The starting design was a 68-residue minibinder against a DinB superfamily protein from Spirosomataceae. The structures and binding effects described here all came from computational prediction, not measurement.

Target sequence: MRILEELERTSNEALKYFELPESEMSKNYGPEKWNIKQILVHLADAEAVLLERIKRTISEENPTVIGFDQDLWEEKLSYNTLPLELSKEIFVANRKSISFLAKEFYQKEGNRINTHNIVGVKTLKDEFDKVIWHSEGHLDQIKIALKS

Starting binder sequence: MAKRYLSFAEVRAALEKGGAQEVLDKIPDLLITSEVVEEYRDYFRDSPNPQAKEFLRLIAEKLEELRR

Folding the sequences together gives this model.
């Protein structure tokens, strides 16, 4: 299944960046933009949010899923002070769970729905696809930051 | 009515009738987060409507203003 290949590809790229030397972590992808550490911690936290939404959408009938303000999370949790190794463990465990669930449910239950409290109705397939395009967007930001 | 929420379908329909800035003006600032902007980018990524492309540009600019 293509979704499984994309989940593995984006996971492997993210893991490569989690292993970057500490000296790279303060590089940012633009003026007043996040640095690599902030992006990586966000990838881990977003992965956990997406796993929970996926589990609810599989299990419940049209559950409400709650948007989150990633800039407030970064600020209030003080992302630059968090142990990056902890975020790596969170990312890996959650991506493995998402991949296992995608293998079983992506095709069979892809049309099950949830309702995002801001943007409205989404499908289970949409949530799995978001794991890919969301991580790709942030991985691209890391590539930009590495060239700075 | 305490808040106005525009679903994907409502935004799409509004962009077919009106201008992108007018539609953006209907979305409360509080609801404009990075996640919401990303969701609109995905929803409209293949849209042929030039107003959808303009809306994506405007809401991203609005997000940057709010994040200051």
């Amino acid at each position: 299944m293509r979704i499984l290949e994309e989940l593995e590809r984006t996971s492997n790229e993210a893991l490569k960046y989690f292993e970057l030397p500490e000296s790279e972590m303060s590089k940012n992808y633009g003026p007043e933009k996040w640095n690599i550490k902030q992006i990586l911690v966000h990838l881990a936290d977003a992965e956990a949010v997406l796993l929970e939404r996926i589990k609810r959408t599989i299990s419940e009938e049209n559950p409400t899923v709650i948007g989150f303000d990633q800039d407030l999370w970064e600020e209030k949790l003080s992302y630059n002070t968090l142990p990056l190794e902890l975020s790596k463990e969170i990312f890996v465990a959650n991506r493995k769970s998402i991949s296992f669930l995608a293998k079983e449910f992506y095709q069979k239950e892809g049309n099950r729905i949830n309702t995002h409290n801001i943007v409205g109705v989404k499908t289970l397939k949409d949530e799995f696809d978001k794991v890919i395009w969301h991580s790709e967007g942030h991985l691209d930001q890391i590539k930009i930051a590495l060239k700075s | 009515m305490a808040k106005r929420y525009l679903s994907f379908a409502e935004v799409r329909a509004a962009l077919e009738k009106g201008g992108a800035q007018e539609v953006l003006d209907k979305i409360p600032d509080l609801l404009i987060t990075s996640e919401v902007v990303e969701e609109y980018r995905d929803y409209f990524r293949d849209s042929p409507n030039p107003q959808a492309k303009e809306f994506l540009r405007l809401i991203a600019e609005k997000l940057e203003e709010l994040r200051r």

The binder lay with its third helix against the target. From that helix, Ser34 met the target's Gln70 and Asp71, Glu35 and Glu39 faced basic side chains, and Glu38 and Asp42 rested on the target's Trp133. The binder's Tyr5, Phe8, Leu31 and Val36 gathered around a target loop carrying Ile118 and Val119, with Phe8 and Val119 hydrogen-bonded backbone to backbone. In the fourth helix, Glu64 and Arg67 paired with the target's Lys33 and Asp71, respectively.

The first round tested Glu35Asn. Glu35 formed salt bridges with the target's Arg53 and Lys130, hydrogen-bonded to His116 and the Phe68 backbone, and lay against Phe68. With this mutation, binding was expected to fall far below that of the starting design. No reliable bound arrangement emerged. Asparagine is shorter and neutral, so it probably could neither reach all these partners nor balance their charge.

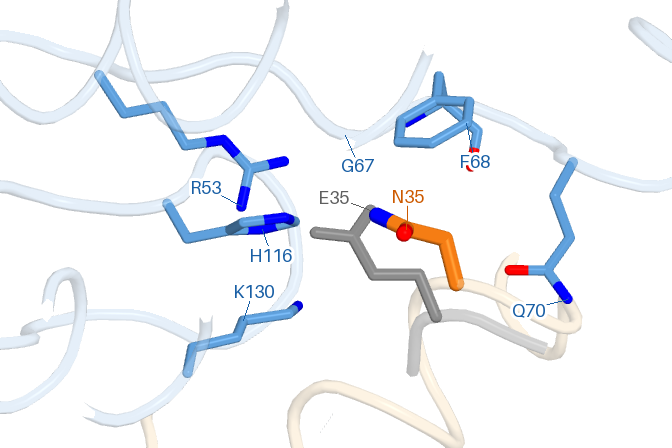
Glu35Asn, with the old side chain in gray, the new one in orange and target residues, including Arg53, Phe68, His116 and Lys130, in blue. Throughout, dashed lines are the polar contacts of just the one model drawn; some don't hold up in repeat predictions, and the text doesn't count them.

Ser34Ala changed a residue that touched the target's Gln70 and hydrogen-bonded to Asp71. The prediction showed no real gain or loss, and the serine stayed. Alanine kept the Gln70 contact without the hydrogen bond, suggesting that the serine's bond contributed little.

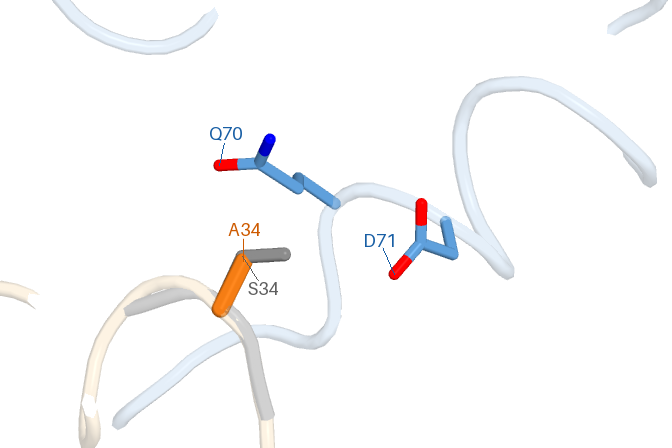
Ser34Ala beside the target's Gln70 and Asp71.

Glu35Arg reversed the charge of the glutamate that bridged the target's Arg53 and Lys130. The binder bearing it was predicted to underperform the starting design badly and was dropped. Its placement on the target was uncertain, plausibly because a long, positive side chain would be repelled by the glutamate's former partners.

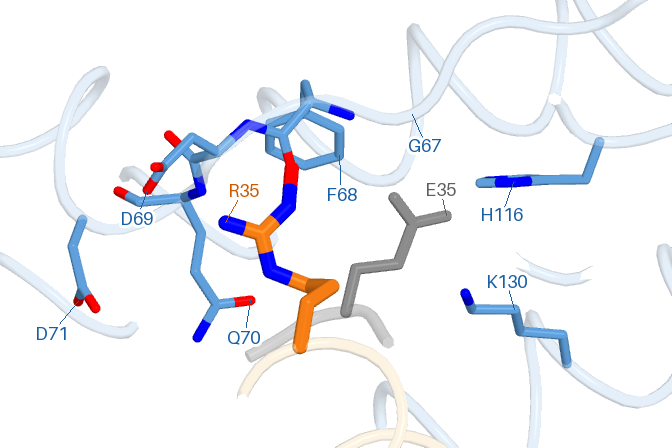
Glu35Arg near the target's Phe68, His116 and Lys130.

Leu31Ala shortened a binder loop residue that leaned on the target's Ile118. It brought a large gain in predicted affinity and became the current lead. Alanine only grazed Ile118, while the binder's Tyr40 gained a contact with the target's Val119. Removing bulk may have let the binder settle better around this hydrophobic loop.

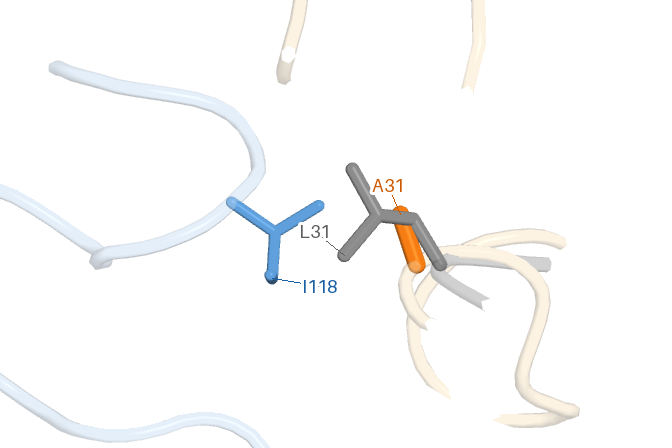
Leu31Ala next to the target's Ile118.

Next came Glu39Gln. Glu39, in the third helix, lay against the target's Val119, Lys122 and Lys130 and formed salt bridges with both lysines. Binding was expected to drop sharply relative to the current lead, and the variant could not be placed dependably. Glutamine is nearly the same size as glutamate, which pointed to the lost charge as the cause.

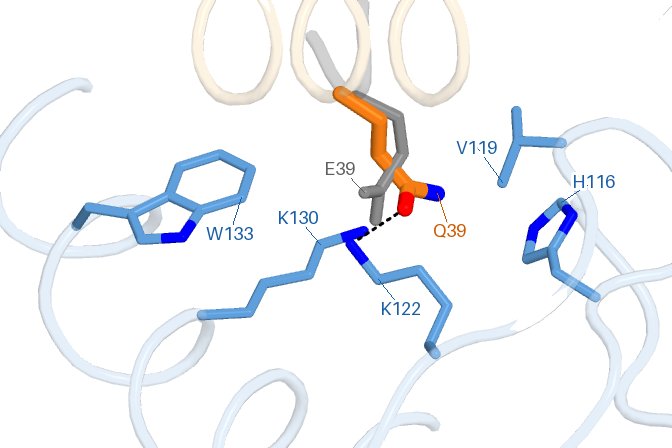
Glu39Gln among the target's Val119, Lys122, Lys130 and Trp133.

Arg67Glu altered the fourth-helix arginine that rested on the target's Asp71 and paired with its charge. This variant was dropped, with far weaker predicted binding. No convincing complex was modelled. Exchanging a salt bridge for repulsion between acidic groups was the likely reason.

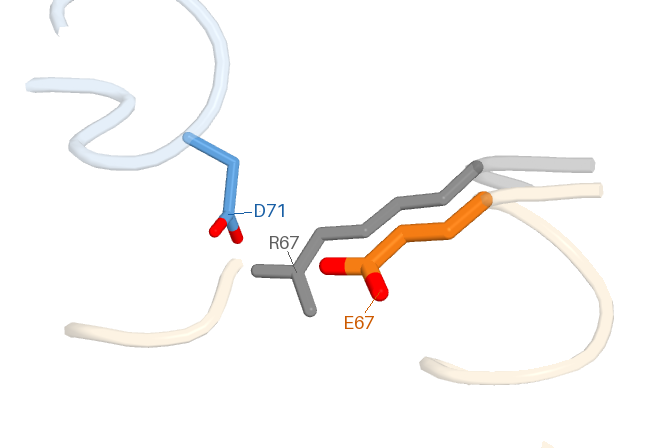
Arg67Glu opposite the target's Asp71.

Pro28Ala fell in a binder loop, where the proline had no lasting contact with the target. The binder bearing it outperformed the current lead in the predictions and replaced it, with Ala31 retained. Alanine made no lasting contact either, so the interface offered no explanation. Freeing the backbone from the proline ring may have helped the loop.

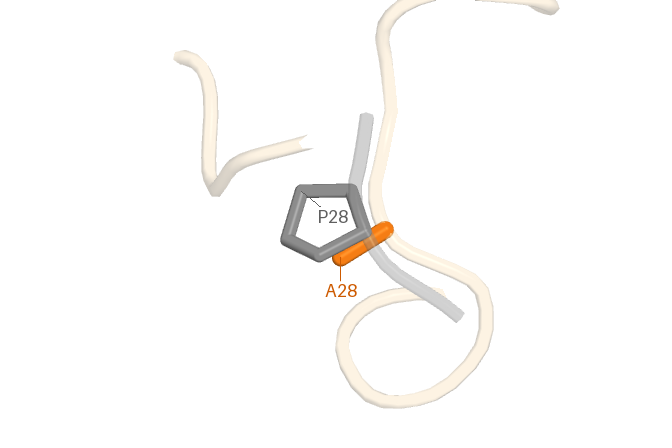
Pro28Ala, with no target residue near enough to show.

Tyr40Gln replaced the third-helix tyrosine that now lay on the target's Val119. Predicted affinity suffered a large loss, and Tyr40 stayed. The variant had no trustworthy binding position. A flexible, polar glutamine was probably a poor substitute for an aromatic ring against valine, and the ring may also have supported the binder's own fold.

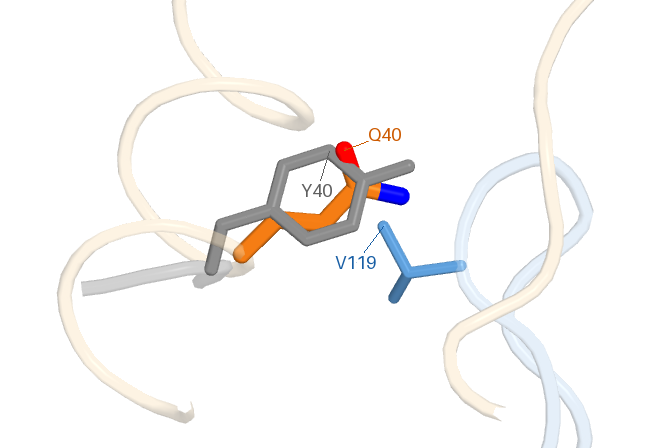
Tyr40Gln by the target's Val119, with the variant superposed on the earlier design's pose.

Leu6Arg changed a loop residue near the binder's N-terminus that only brushed the target's Ile118 and Val119. Binding was expected to stay level with the current lead, so the mutation was not adopted. Arg6 made a backbone-to-backbone hydrogen bond with the target's Val121. The binder's Arg4 gained a hydrogen bond to the Asn117 backbone and Glu38 one to Gln70, while Leu30 reached Ile118. In exchange, Tyr5 left Ile118, and Val119 lost both its backbone bond to Phe8 and its contact with Val36. These changes apparently cancelled out.

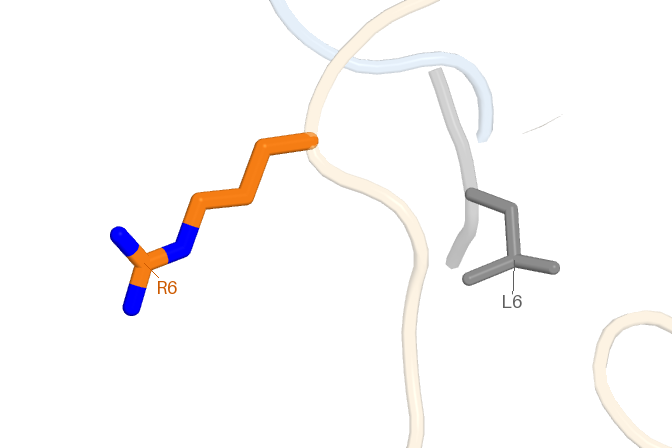
Leu6Arg, with the old binder superposed on the new pose and no target residue close enough to draw.

Tyr5Phe removed the hydroxyl from a binder loop residue that rested on the target's Ile118. The variant was neither better nor worse in predicted binding, and the current lead stood. Phenylalanine kept the contact, so the ring seemed sufficient for this nonpolar surface.

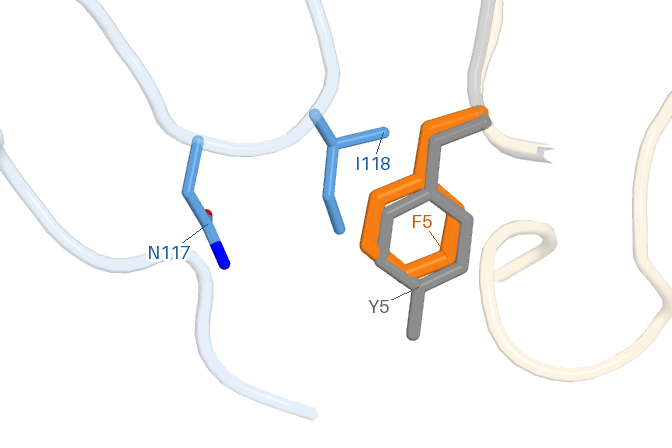
Tyr5Phe beside the target's Asn117 and Ile118.

Val36Pro changed a third-helix residue that sat against the target's Ile118 and Val119. The binder bearing it was predicted to fall far short of the current lead, and no credible docked structure resulted. Proline lacks a backbone NH and restricts the chain, so it may have distorted the helix next to Glu35 as well as spoiling the valine's hydrophobic fit.

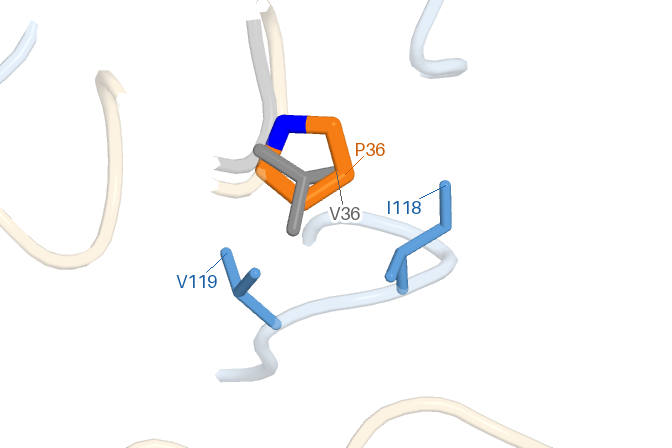
Val36Pro against the target's Ile118 and Val119.

Ala31Val enlarged the loop alanine that just grazed the target's Ile118. The result was a large loss of predicted affinity, and Ala31 stayed. Valine pressed against Ile118, much as the original leucine had. Both larger residues fared far worse than alanine, suggesting that bulk here hindered the overall fit despite adding contact.

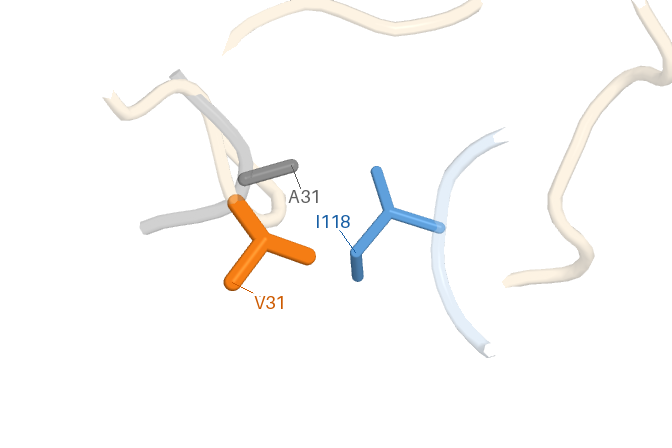
Ala31Val next to the target's Ile118.

Leu6Tyr put an aromatic ring in place of the loop leucine at the fringe of the target's Ile118 and Val119. Binding was expected to decrease relative to the current lead, and the mutation was set aside. Tyr6 touched those residues only lightly. The binder's Tyr5 gained contacts with the target's Thr115 and Gly120, and Leu30 with Ile118, but the backbone bond from Phe8 to Val119 disappeared. Leu6Arg had lost that bond too without a net cost, perhaps because it formed replacement hydrogen bonds, which the tyrosine variant did not.

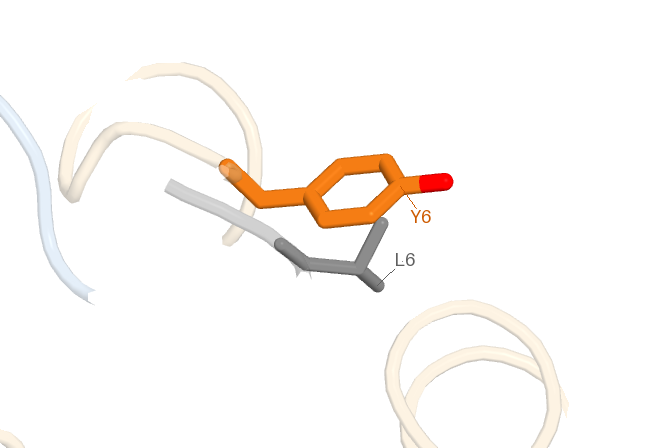
Leu6Tyr, with no target residue within drawing range.

Glu35Phe placed a hydrophobic ring where glutamate engaged the target's Arg53, Phe68, His116 and Lys130. This variant was dropped, as its predicted binding was far worse. No dependable complex was found. Asparagine, arginine and phenylalanine had now all fared poorly here, consistent with a site that needed a carboxylate.

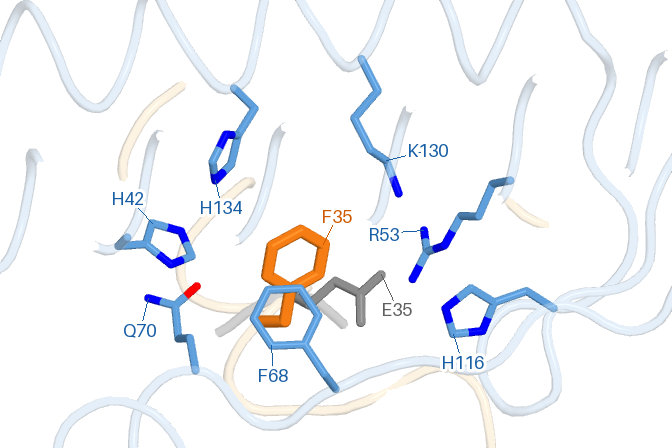
Glu35Phe amid the target's Arg53, Phe68, His116, Lys130 and His134.

Ser34His gave a larger polar side chain to the third-helix position that touched the target's Gln70 and hydrogen-bonded to Asp71. The binder bearing it was predicted to outperform the current lead and took its place, keeping Ala28 and Ala31. Histidine made the same contacts as serine, so these alone did not explain the gain. Since alanine had matched serine, the benefit may have come from the ring's broader surface or a better-placed hydrogen bond.

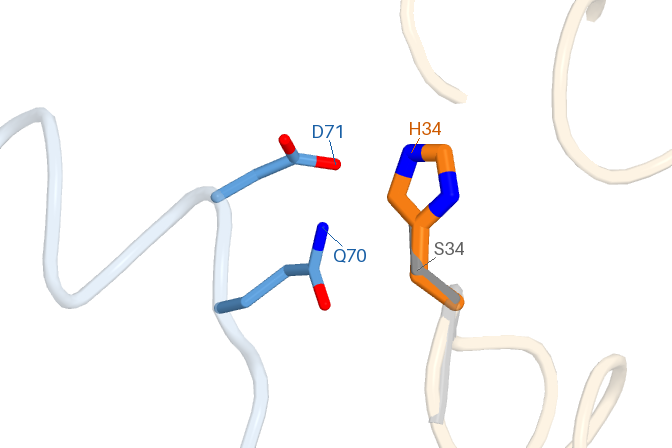
Ser34His beside the target's Gln70 and Asp71.

Leu6Tyr was then tested with His34 present, again replacing a leucine that skimmed the target's Ile118 and Val119. This time the loss in predicted affinity was large, and Leu6 stayed. As before, Tyr6 made little contact, the binder's Tyr5 and Leu30 gained the same partners, and Phe8 lost its backbone bond to Val119. The extra packing again seemed a poor trade for that bond.

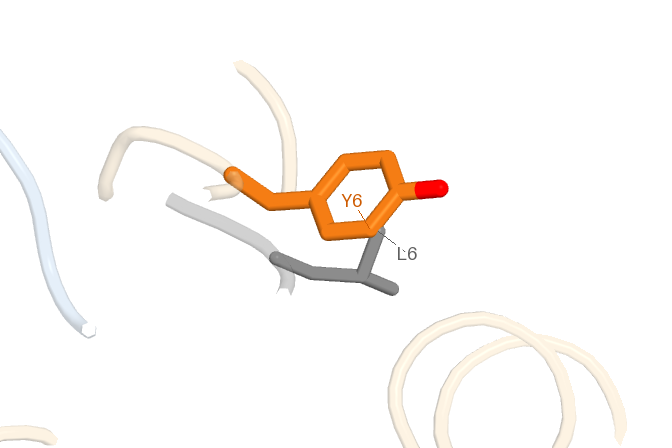
Leu6Tyr in the His34 binder, with no target residue near enough to appear.

Arg67Lys changed the fourth-helix arginine, which by then formed salt bridges with the target's Asp69 and Asp71. Binding was expected to remain about level with the current lead, and arginine was retained. Lysine still rested on Asp71 and paired with it, but lost Asp69. Taken with Arg67Glu, this suggested that a positive charge near Asp71 mattered more than which basic residue supplied it.

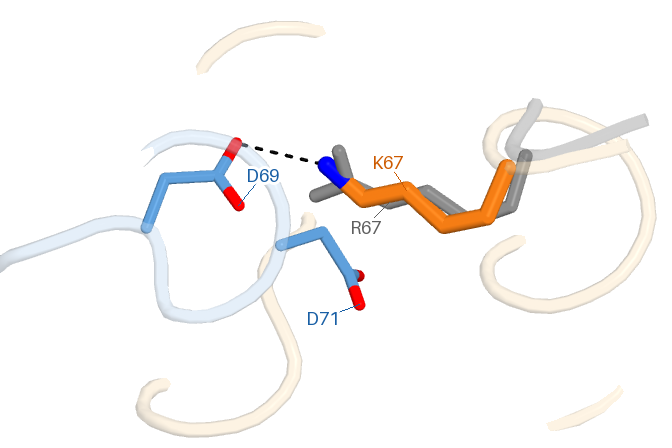
Arg67Lys facing the target's Asp69 and Asp71.

Leu30Asp made a hydrophobic loop residue acidic, at a binder position with no persistent target contact. The variant was a keeper, with better predicted binding, and became the current lead. Aspartate had no persistent contact either, leaving the gain unexplained by the interface. An effect on loop shape or overall charge was possible.

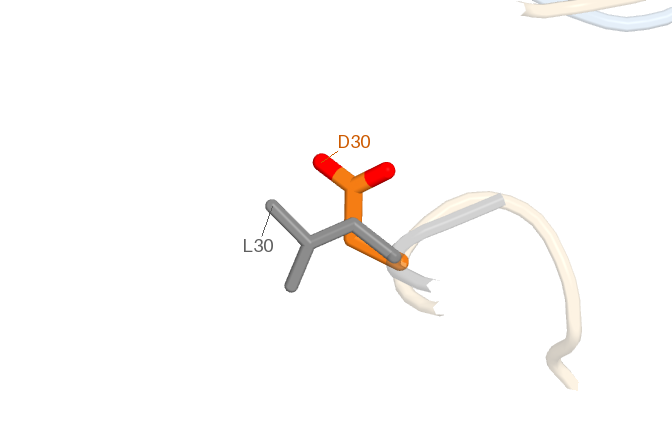
Leu30Asp, with no target residue close enough to display.

The best design overall carried Pro28Ala, Leu30Asp, Leu31Ala and Ser34His. It was predicted to bind far better than the starting design, and its interface was modelled with confidence.

Final binder sequence: MAKRYLSFAEVRAALEKGGAQEVLDKIADDAITHEVVEEYRDYFRDSPNPQAKEFLRLIAEKLEELRR

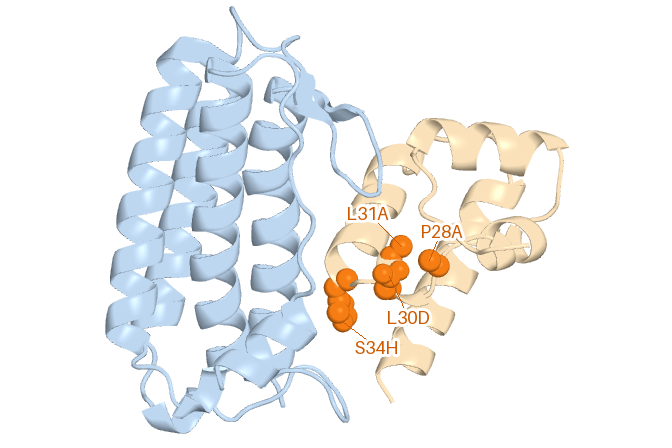
The final complex, with the target in pale blue, the binder in pale orange and the side chains that differ from the start as orange spheres.

Overall, the predictions favored matching charges around a hydrophobic patch. The binder did best with glutamate at 35, facing the target's Arg53, His116 and Lys130, glutamate at 39, facing Lys122 and Lys130, and arginine or lysine at 67, facing Asp71. The target's Ile118 and Val119 were well served by valine at binder position 36, tyrosine at 40 and either tyrosine or phenylalanine at 5. Histidine was the preferred residue at 34, beside the target's Gln70 and Asp71. In the binder loop just before the third helix, the predictions favored alanine at 28 and 31 and aspartate at 30, although these made little or no target contact. The binder's Phe8, Thr33, Glu38, Asp42 and Glu64 also lined the interface, but were never mutated, so their needs remained unknown.

The predictions argued against losing the negative charge at binder position 35 or 39, or placing one at 67. They also disfavored proline at 36, glutamine at 40, tyrosine at 6, and valine or leucine at 31, where closer contact with the target's Ile118 came with much weaker predicted binding.